Q: The target is an anti-sigma factor antagonist from Streptomycetaceae.

Target sequence: MHTLSVAITRQHDTVVLHPRGDVDHDSAPALTGVLEELDQSWRSLAVDLSSVPFMDSAGLHALLSLERRCRDRGVPLTLTGVGEQPGRLLELVGLAEFFTVAG

Starting nanobody sequence: QLQLQESGPGLVKPSETLSLTCTVSGGSVSSPGQLFGWIRQPPGKGLEWIGHIFDGRFTKYNPSLENRVTISVDTSKNQFSLKLSSVTAADTAVYYCARLRIIDVDRGRVEVDYRGQGTLVTVSS

Here is the predicted structure of the unmutated complex.
Amino acid sequence: MHTLSVAITRQHDTVVLHPRGDVDHDSAPALTGVLEELDQSWRSLAVDLSSVPFMDSAGLHALLSLERRCRDRGVPLTLTGVGEQPGRLLELVGLAEFFTVAG
Amino acid sequence: QLQLQESGPGLVKPSETLSLTCTVSGGSVSSPGQLFGWIRQPPGKGLEWIGHIFDGRFTKYNPSLENRVTISVDTSKNQFSLKLSSVTAADTAVYYCARLRIIDVDRGRVEVDYRGQGTLVTVSS
Repeated sequence: MHTLSVAITRQHDTVVLHPRGDVDHDSAPALTGVLEELDQSWRSLAVDLSSVPFMDSAGLHALLSLERRCRDRGVPLTLTGVGEQPGRLLELVGLAEFFTVAG
Repeated sequence: QLQLQESGPGLVKPSETLSLTCTVSGGSVSSPGQLFGWIRQPPGKGLEWIGHIFDGRFTKYNPSLENRVTISVDTSKNQFSLKLSSVTAADTAVYYCARLRIIDVDRGRVEVDYRGQGTLVTVSS
């Protein structure tokens, strides 16, 4: 059982995902599965991690999957609101400079 | 079941490059969300983390070694490797390849999940 919810907002060509809760092995499919609900009109993706207090390596892989989907479409992915724990995870695994991070 | 085996020369001359390969079986070197890496144990001393590669793509190295270390992956052979340049006698150690697991992100704790039997590399003239 996972307790992650993912809200979607859209501003022009940008889709913003708002996960709320932990992003881990059990919940990661809820995050990646959201892209299946989108049409092909979006030209930018942002993931707002401000309500994500915890991630593990499976959750991190889910973010990499989103990035790969964006790269394959030629559109940017940006992370916002990266909290302390998810930020430390990025550093620990060697991803500190891989993602575009705003704010 | 996952198995890791180190291979490479056991004797390396000072100033040359130490090169080791780890062959992974019972799993994939590029498995999603997995950390593979190298650790070493100098004679009579504790284990020292050398570095790791996450998701088969992203490397992180021990700061004391980072200017001399490269870890890379060959997915076609299901292997990952270590190169340590400009070696000295201080680099003599038993080298292990390993799969690692993050157990405490806040404290930066990473533990060995599986490892090989180790291979002694001696740096000597």

A: Every structure and every effect on binding described here is computed rather than measured.

Q: Numbering each chain sequentially, how would binder edits Phe54 to Ala and Asp106 to Ser change engagement with the target?

A: They greatly weaken predicted engagement. In the parent sequence, Phe54 in CDR2 rests against target Ser57, Leu60, Val93 and Leu95, and Asp106 in CDR3 forms a salt bridge with target Arg88. The variant cannot be placed reliably, and neither edit can be blamed alone.

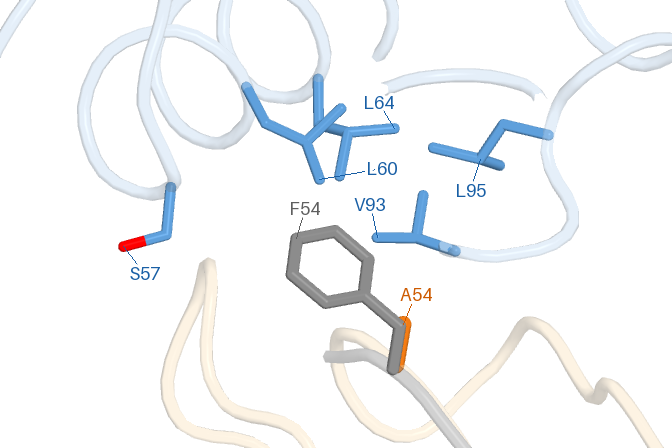
Phe54 to Ala, old side chain gray and new orange, with target Ser57, Leu60, Leu64, Val93 and Leu95 in blue. In every panel, a dashed line is a polar contact in that particular model; only those that persist from model to model count as bonds in the text.

Q: Suppose Phe54 to Trp, Phe58 to Met and Ile102 to Asn are present. Is this a poorer binder?

A: Yes, it is predicted to be far poorer. The parent's Phe58 in CDR2 touches target Leu64, Leu95 and Phe98, and its Ile102 in CDR3 touches target Leu92. These hydrophobic contacts and those of binder Phe54 are all at stake, but no trustworthy pose shows which matter.

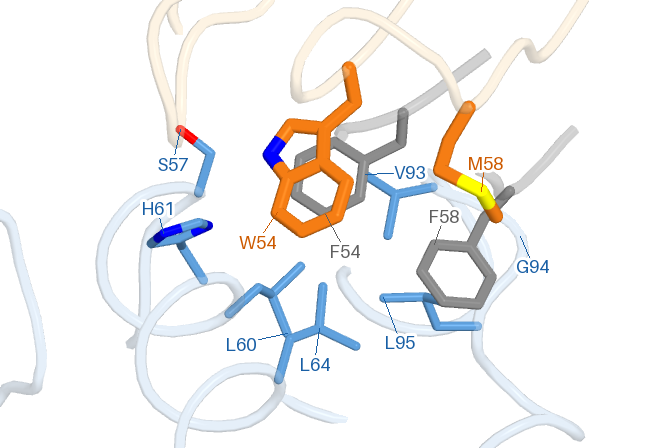
Phe54 to Trp and Phe58 to Met, near target Leu60, Leu64, Val93 and Leu95.

Q: Should Phe58 to Arg go into the next round?

A: No, it is expected to undermine binding. Arginine still reaches target Leu95 and Phe98 but loses Leu64, while binder Asp55 gains packing against target His61. A charged side chain probably suits this oily patch poorly.

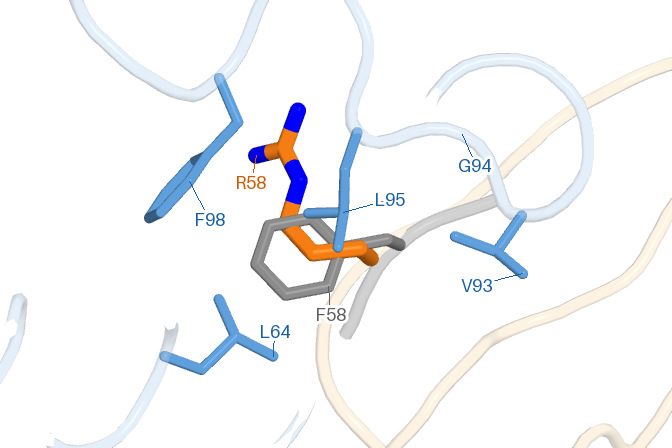
Phe58 to Arg, with target Leu64, Leu95 and Phe98.

Q: Does Asp106 to Phe reduce binding?

A: No, it increases predicted binding and enters the parent sequence. The salt bridge to target Arg88 gives way to packing along the helix at Glu84, Gln85 and Arg88. Covering their side-chain carbons may be worth more than a charge pair that competes with water.

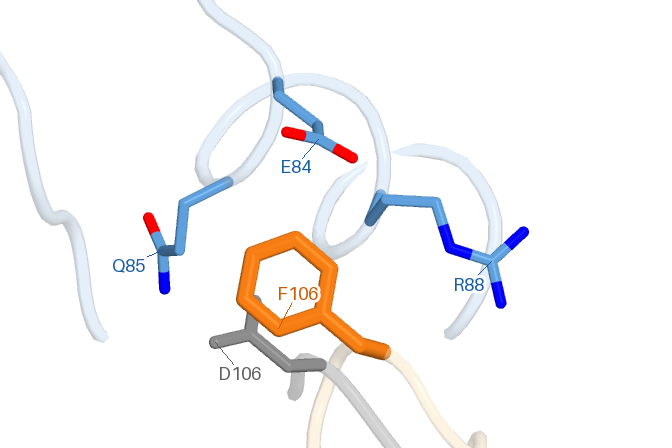
Asp106 to Phe, beside target Glu84, Gln85 and Arg88.

Q: After Phe58 to Leu, does the binder attach better?

A: No, it is modelled as attaching less well. Leucine still meets target Leu64, Leu95 and Phe98, while binder His52 shifts its hydrogen bond from the backbone of target Leu92 to that of Val93. The larger, flat ring probably fills this patch better.

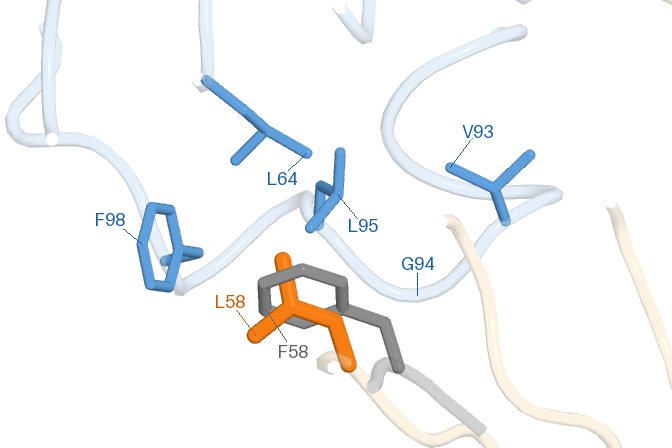
Phe58 to Leu, with target Leu64, Leu95 and Phe98.

Q: Is Phe54 to Thr a gain or a loss for binding?

A: A large predicted loss. Threonine touches target Val93 and hydrogen-bonds to its backbone, but gives up Ser57, Leu60, Leu64 and Leu95. Hydrogen bonds from binder Gly33 to target Ser57 and binder Asp55 to target His61 also disappear, suggesting that the ring anchors its neighbours. New contacts from binder Leu35 to target Val93 and binder Arg57 to target Glu67 do not compensate.

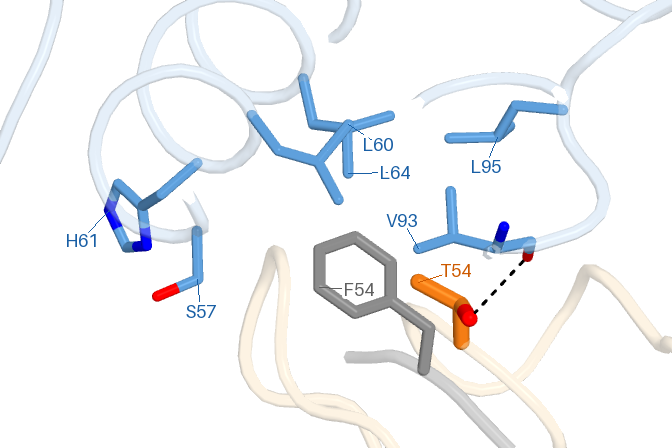
Phe54 to Thr, among target Ser57, Leu60, Leu64, Val93 and Leu95.

Q: How would Asp55 to Glu, Arg57 to Glu and Arg109 to Ile change the binder's engagement?

A: They strengthen computed engagement, and all carry forward. In CDR2, Glu55 keeps the hydrogen bond and packing with target His61 but leaves Leu64, and Glu57 removes a positive charge near target Arg71. Neither Glu57 nor CDR3 position 109 steadily touches the target. Reduced repulsion may help, but no edit is isolated.

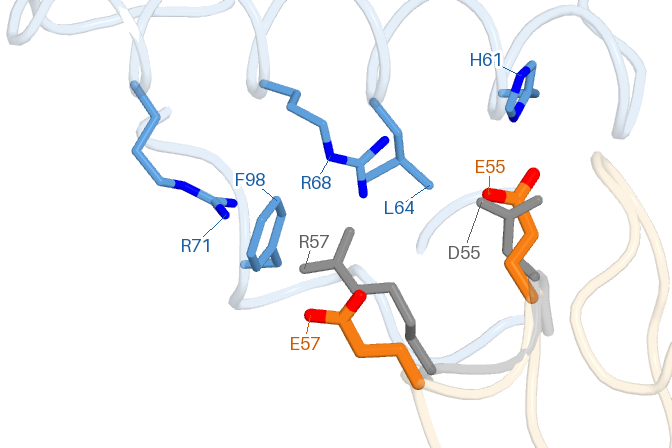
Asp55 to Glu and Arg57 to Glu, near target His61, Leu64, Arg68 and Arg71.

Q: Suppose Gly33 to Ala and Glu57 to Arg are added. Is the binder poorer?

A: No, it is predicted to be better, and both join the parent sequence. Ala33 in CDR1 keeps the backbone hydrogen bond to target Ser57 and adds packing there. Binder Arg57 again sits near the like charge of target Arg71, so that repulsion appears tolerable. The credit belongs to the pair.

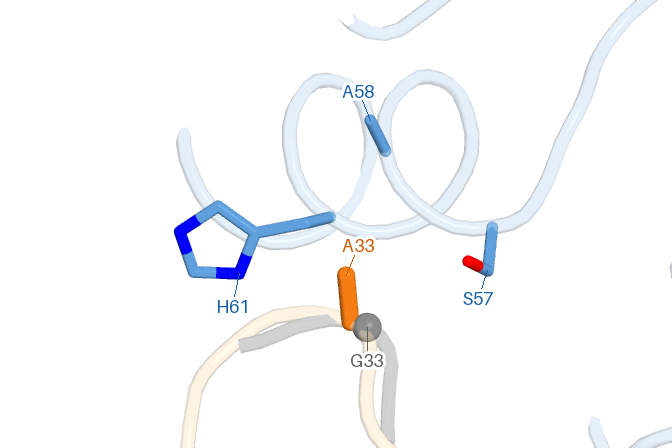
Gly33 to Ala, beside target Ser57, Ala58 and His61.

Q: Should Pro32 to Lys, Leu35 to Ile and Val105 to Trp go forward?

A: No, they severely undermine modelled binding. In CDR1, Lys32 still meets target His61, but Ile35 only grazes target Val93. In CDR3, Val105 lies against target Gln85, Arg88 and Leu89, whereas tryptophan packs against target Phe54, Asp56, Ser57 and Leu89, with a backbone hydrogen bond to Gln85. Binder Phe106 loses target Glu84 and Arg88. The added bulk may displace the loop, though any of these edits could contribute.

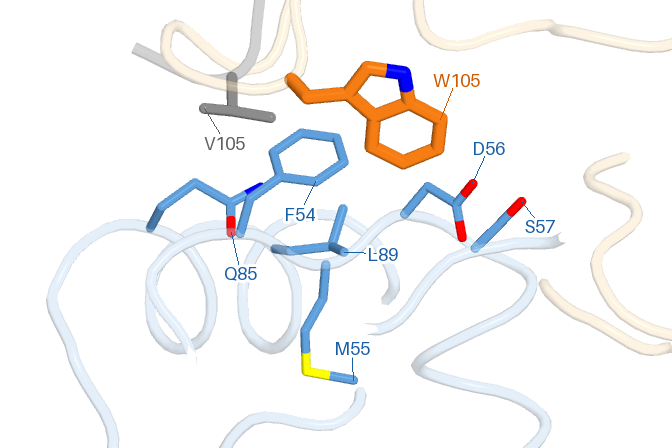
Val105 to Trp, with the old binder laid onto the new pose, near target Phe54, Asp56, Ser57, Gln85 and Leu89.

Q: Does Ile102 to Tyr reduce binding?

A: No, predicted binding holds about level, and the parent keeps isoleucine. Tyrosine retains target Leu89 and Leu92 and adds Val93, but binder Leu35 loses Val93 and binder Val110 loses Leu92. With binder Val105 also gaining contacts, the changes may simply cancel.

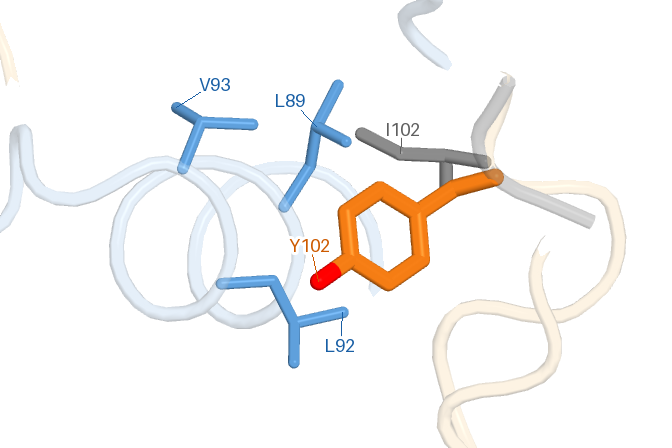
Ile102 to Tyr, with target Leu89, Leu92 and Val93.

Q: Does the binder attach better after Val105 to Asn?

A: No, it is expected to attach less well. Asparagine keeps target Leu89 but loses Gln85 and Arg88. A polar amide seems a poor substitute for compact hydrophobic packing on this helix.

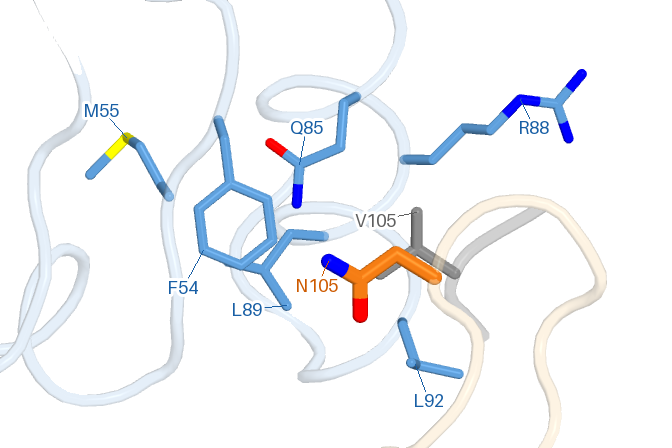
Val105 to Asn, near target Gln85, Arg88 and Leu89.

Q: Is Glu55 to Arg a gain or a loss?

A: A large loss in computed binding. Arginine still hydrogen-bonds to target His61 and even reaches Leu64, but binder Phe54 loses Leu64 and binder Leu35 loses target Val93. Crowding or the reversed charge may matter, though the contacts hardly explain so big a drop.

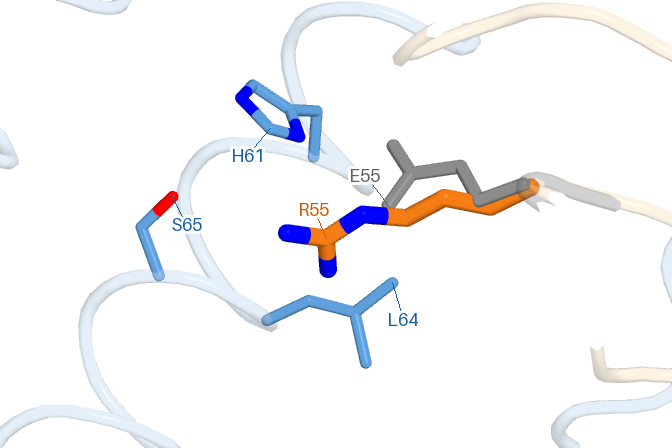
Glu55 to Arg, beside target His61, Leu64 and Ser65.

Q: How would Pro32 to Ile and Leu35 to Met change engagement?

A: They weaken it in the prediction. The positions keep their respective target partners, His61 and Val93, while binder Ile102 loses target Leu89. Proline's rigidity may help shape CDR1, but the paired edits leave the cause open.

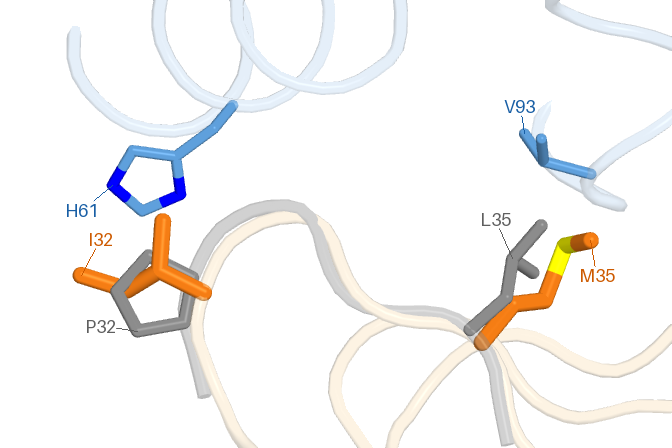
Pro32 to Ile and Leu35 to Met, with target His61 and Val93.

Q: Suppose Val112 to Pro is present. Does the binder become poorer?

A: No, it is predicted to improve, and Pro112 enters the parent sequence. Neither residue steadily touches the target. Binder Arg57 is no longer close to target Arg71, while binder Ile102 and Val105 lose target Leu89 and Gln85, respectively. The contacts offer no clear explanation, though proline may stiffen CDR3.

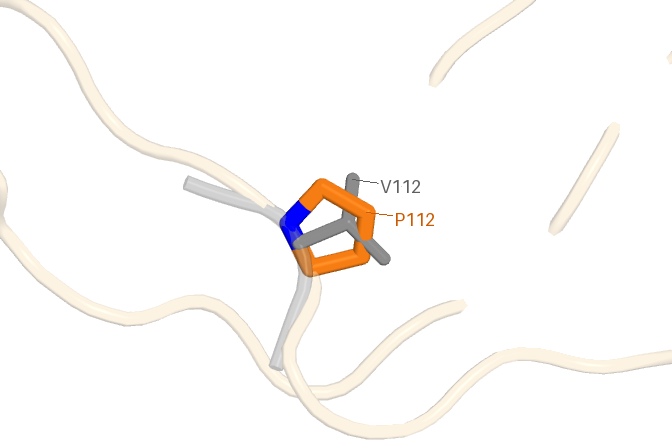
Val112 to Pro, with no target residue close enough to draw.

Q: Should Glu55 to Gly, Phe58 to Tyr and Phe106 to Asp be adopted?

A: No, they are expected to undermine binding badly. Gly55 lets go of target His61, and Asp106 regains the salt bridge with target Arg88 but loses Glu84 and Gln85. Tyr58 keeps the ring's partners. The lost contacts are plausible causes, but tyrosine's own effect is unknown.

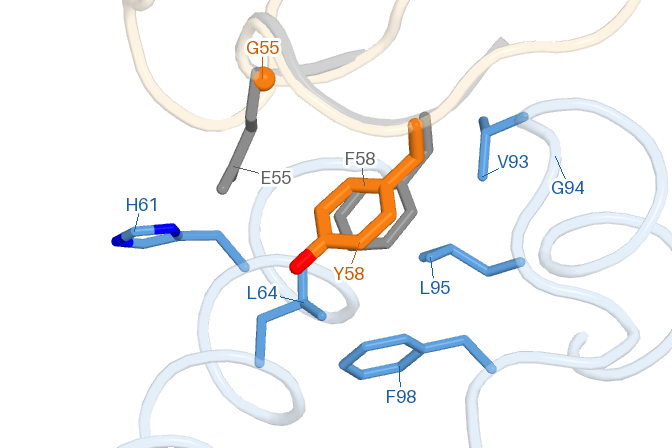
Phe58 to Tyr and Glu55 to Gly, near target His61, Leu64, Leu95 and Phe98.

Q: Does Ala33 to Gly reduce binding?

A: No, modelled binding is about the same, and the parent keeps alanine. Packing against target Ser57 goes, but the backbone hydrogen bond stays. The methyl group apparently adds little in this background.

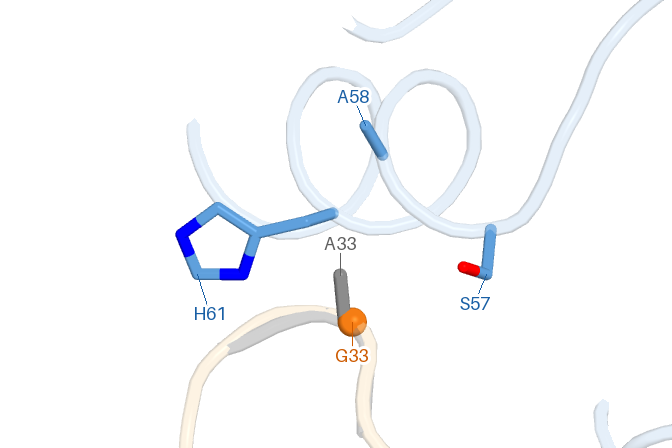
Ala33 to Gly, beside target Ser57, Ala58 and His61.

Q: After Pro32 to Gly and Phe106 to Asp, does the binder attach better?

A: No, predicted attachment is weaker. Gly32 only brushes target His61. Asp106 forms the salt bridge with target Arg88 but loses the backbone hydrogen bond there and the packing against Glu84 and Gln85. This fits the earlier preference for phenylalanine, although glycine may also cost something.

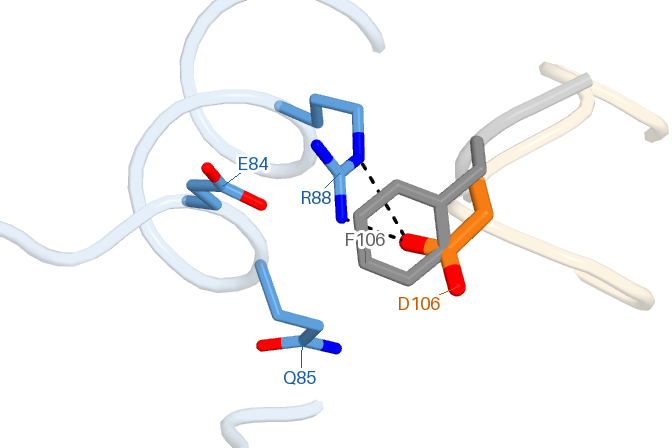
Phe106 to Asp, with target Glu84, Gln85 and Arg88.

Q: Is Thr59 to Asp a gain or a loss?

A: It is predicted to be a wash, so the parent sequence stands. Threonine in CDR2 only skims target Val93 and Gly94, and aspartate skims just Gly94, so there is probably little to disturb.

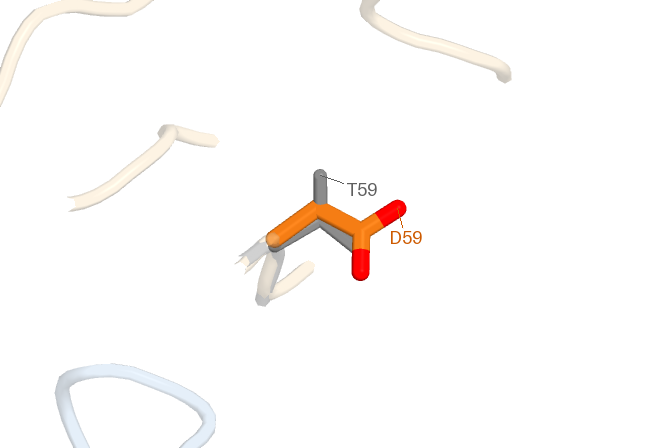
Thr59 to Asp, with no target residue near enough to show.

Q: Which design ranks best overall?

A: The one carrying Gly33 to Ala, Asp55 to Glu, Asp106 to Phe, Arg109 to Ile and Val112 to Pro. It is predicted to bind far better than the start, with a confidently modelled interface.

Its sequence: QLQLQESGPGLVKPSETLSLTCTVSGGSVSSPAQLFGWIRQPPGKGLEWIGHIFEGRFTKYNPSLENRVTISVDTSKNQFSLKLSSVTAADTAVYYCARLRIIDVFRGIVEPDYRGQGTLVTVSS

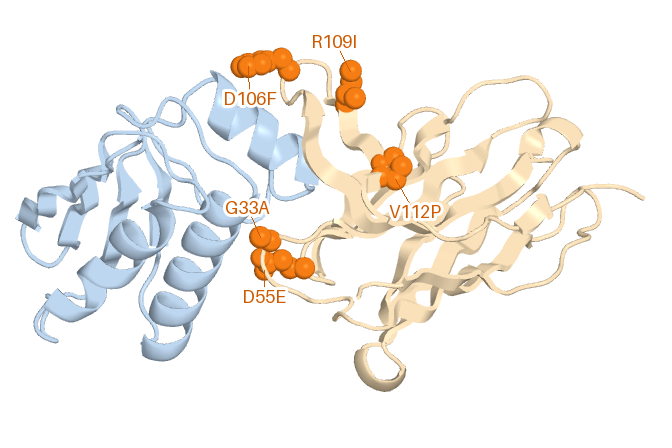
The whole final complex, target pale blue and binder pale orange, with side chains that differ from the start as orange spheres.

Q: What does this target want from a binder?

A: The predictions favor phenylalanines at binder positions 54 and 58, covering the hydrophobic surface of target Leu60, Leu64, Val93, Leu95 and Phe98. Beside them, they favor an acidic residue at 55 that hydrogen-bonds to target His61. Binder Pro32 also rests on His61, while hydrogen bonds link the binder backbone at 33 to target Ser57, and binder His52 to the backbone of target Leu92.

Along the target helix bearing Glu84, Arg88 and Leu92, they favor hydrophobic packing from CDR3: isoleucine or tyrosine at 102, compact valine at 105, and phenylalanine over a salt-bridging aspartate at 106. Proline at 112 appears to help indirectly.

They argue against a small residue at binder position 54, arginine at 55, arginine or leucine at 58, and asparagine at 105.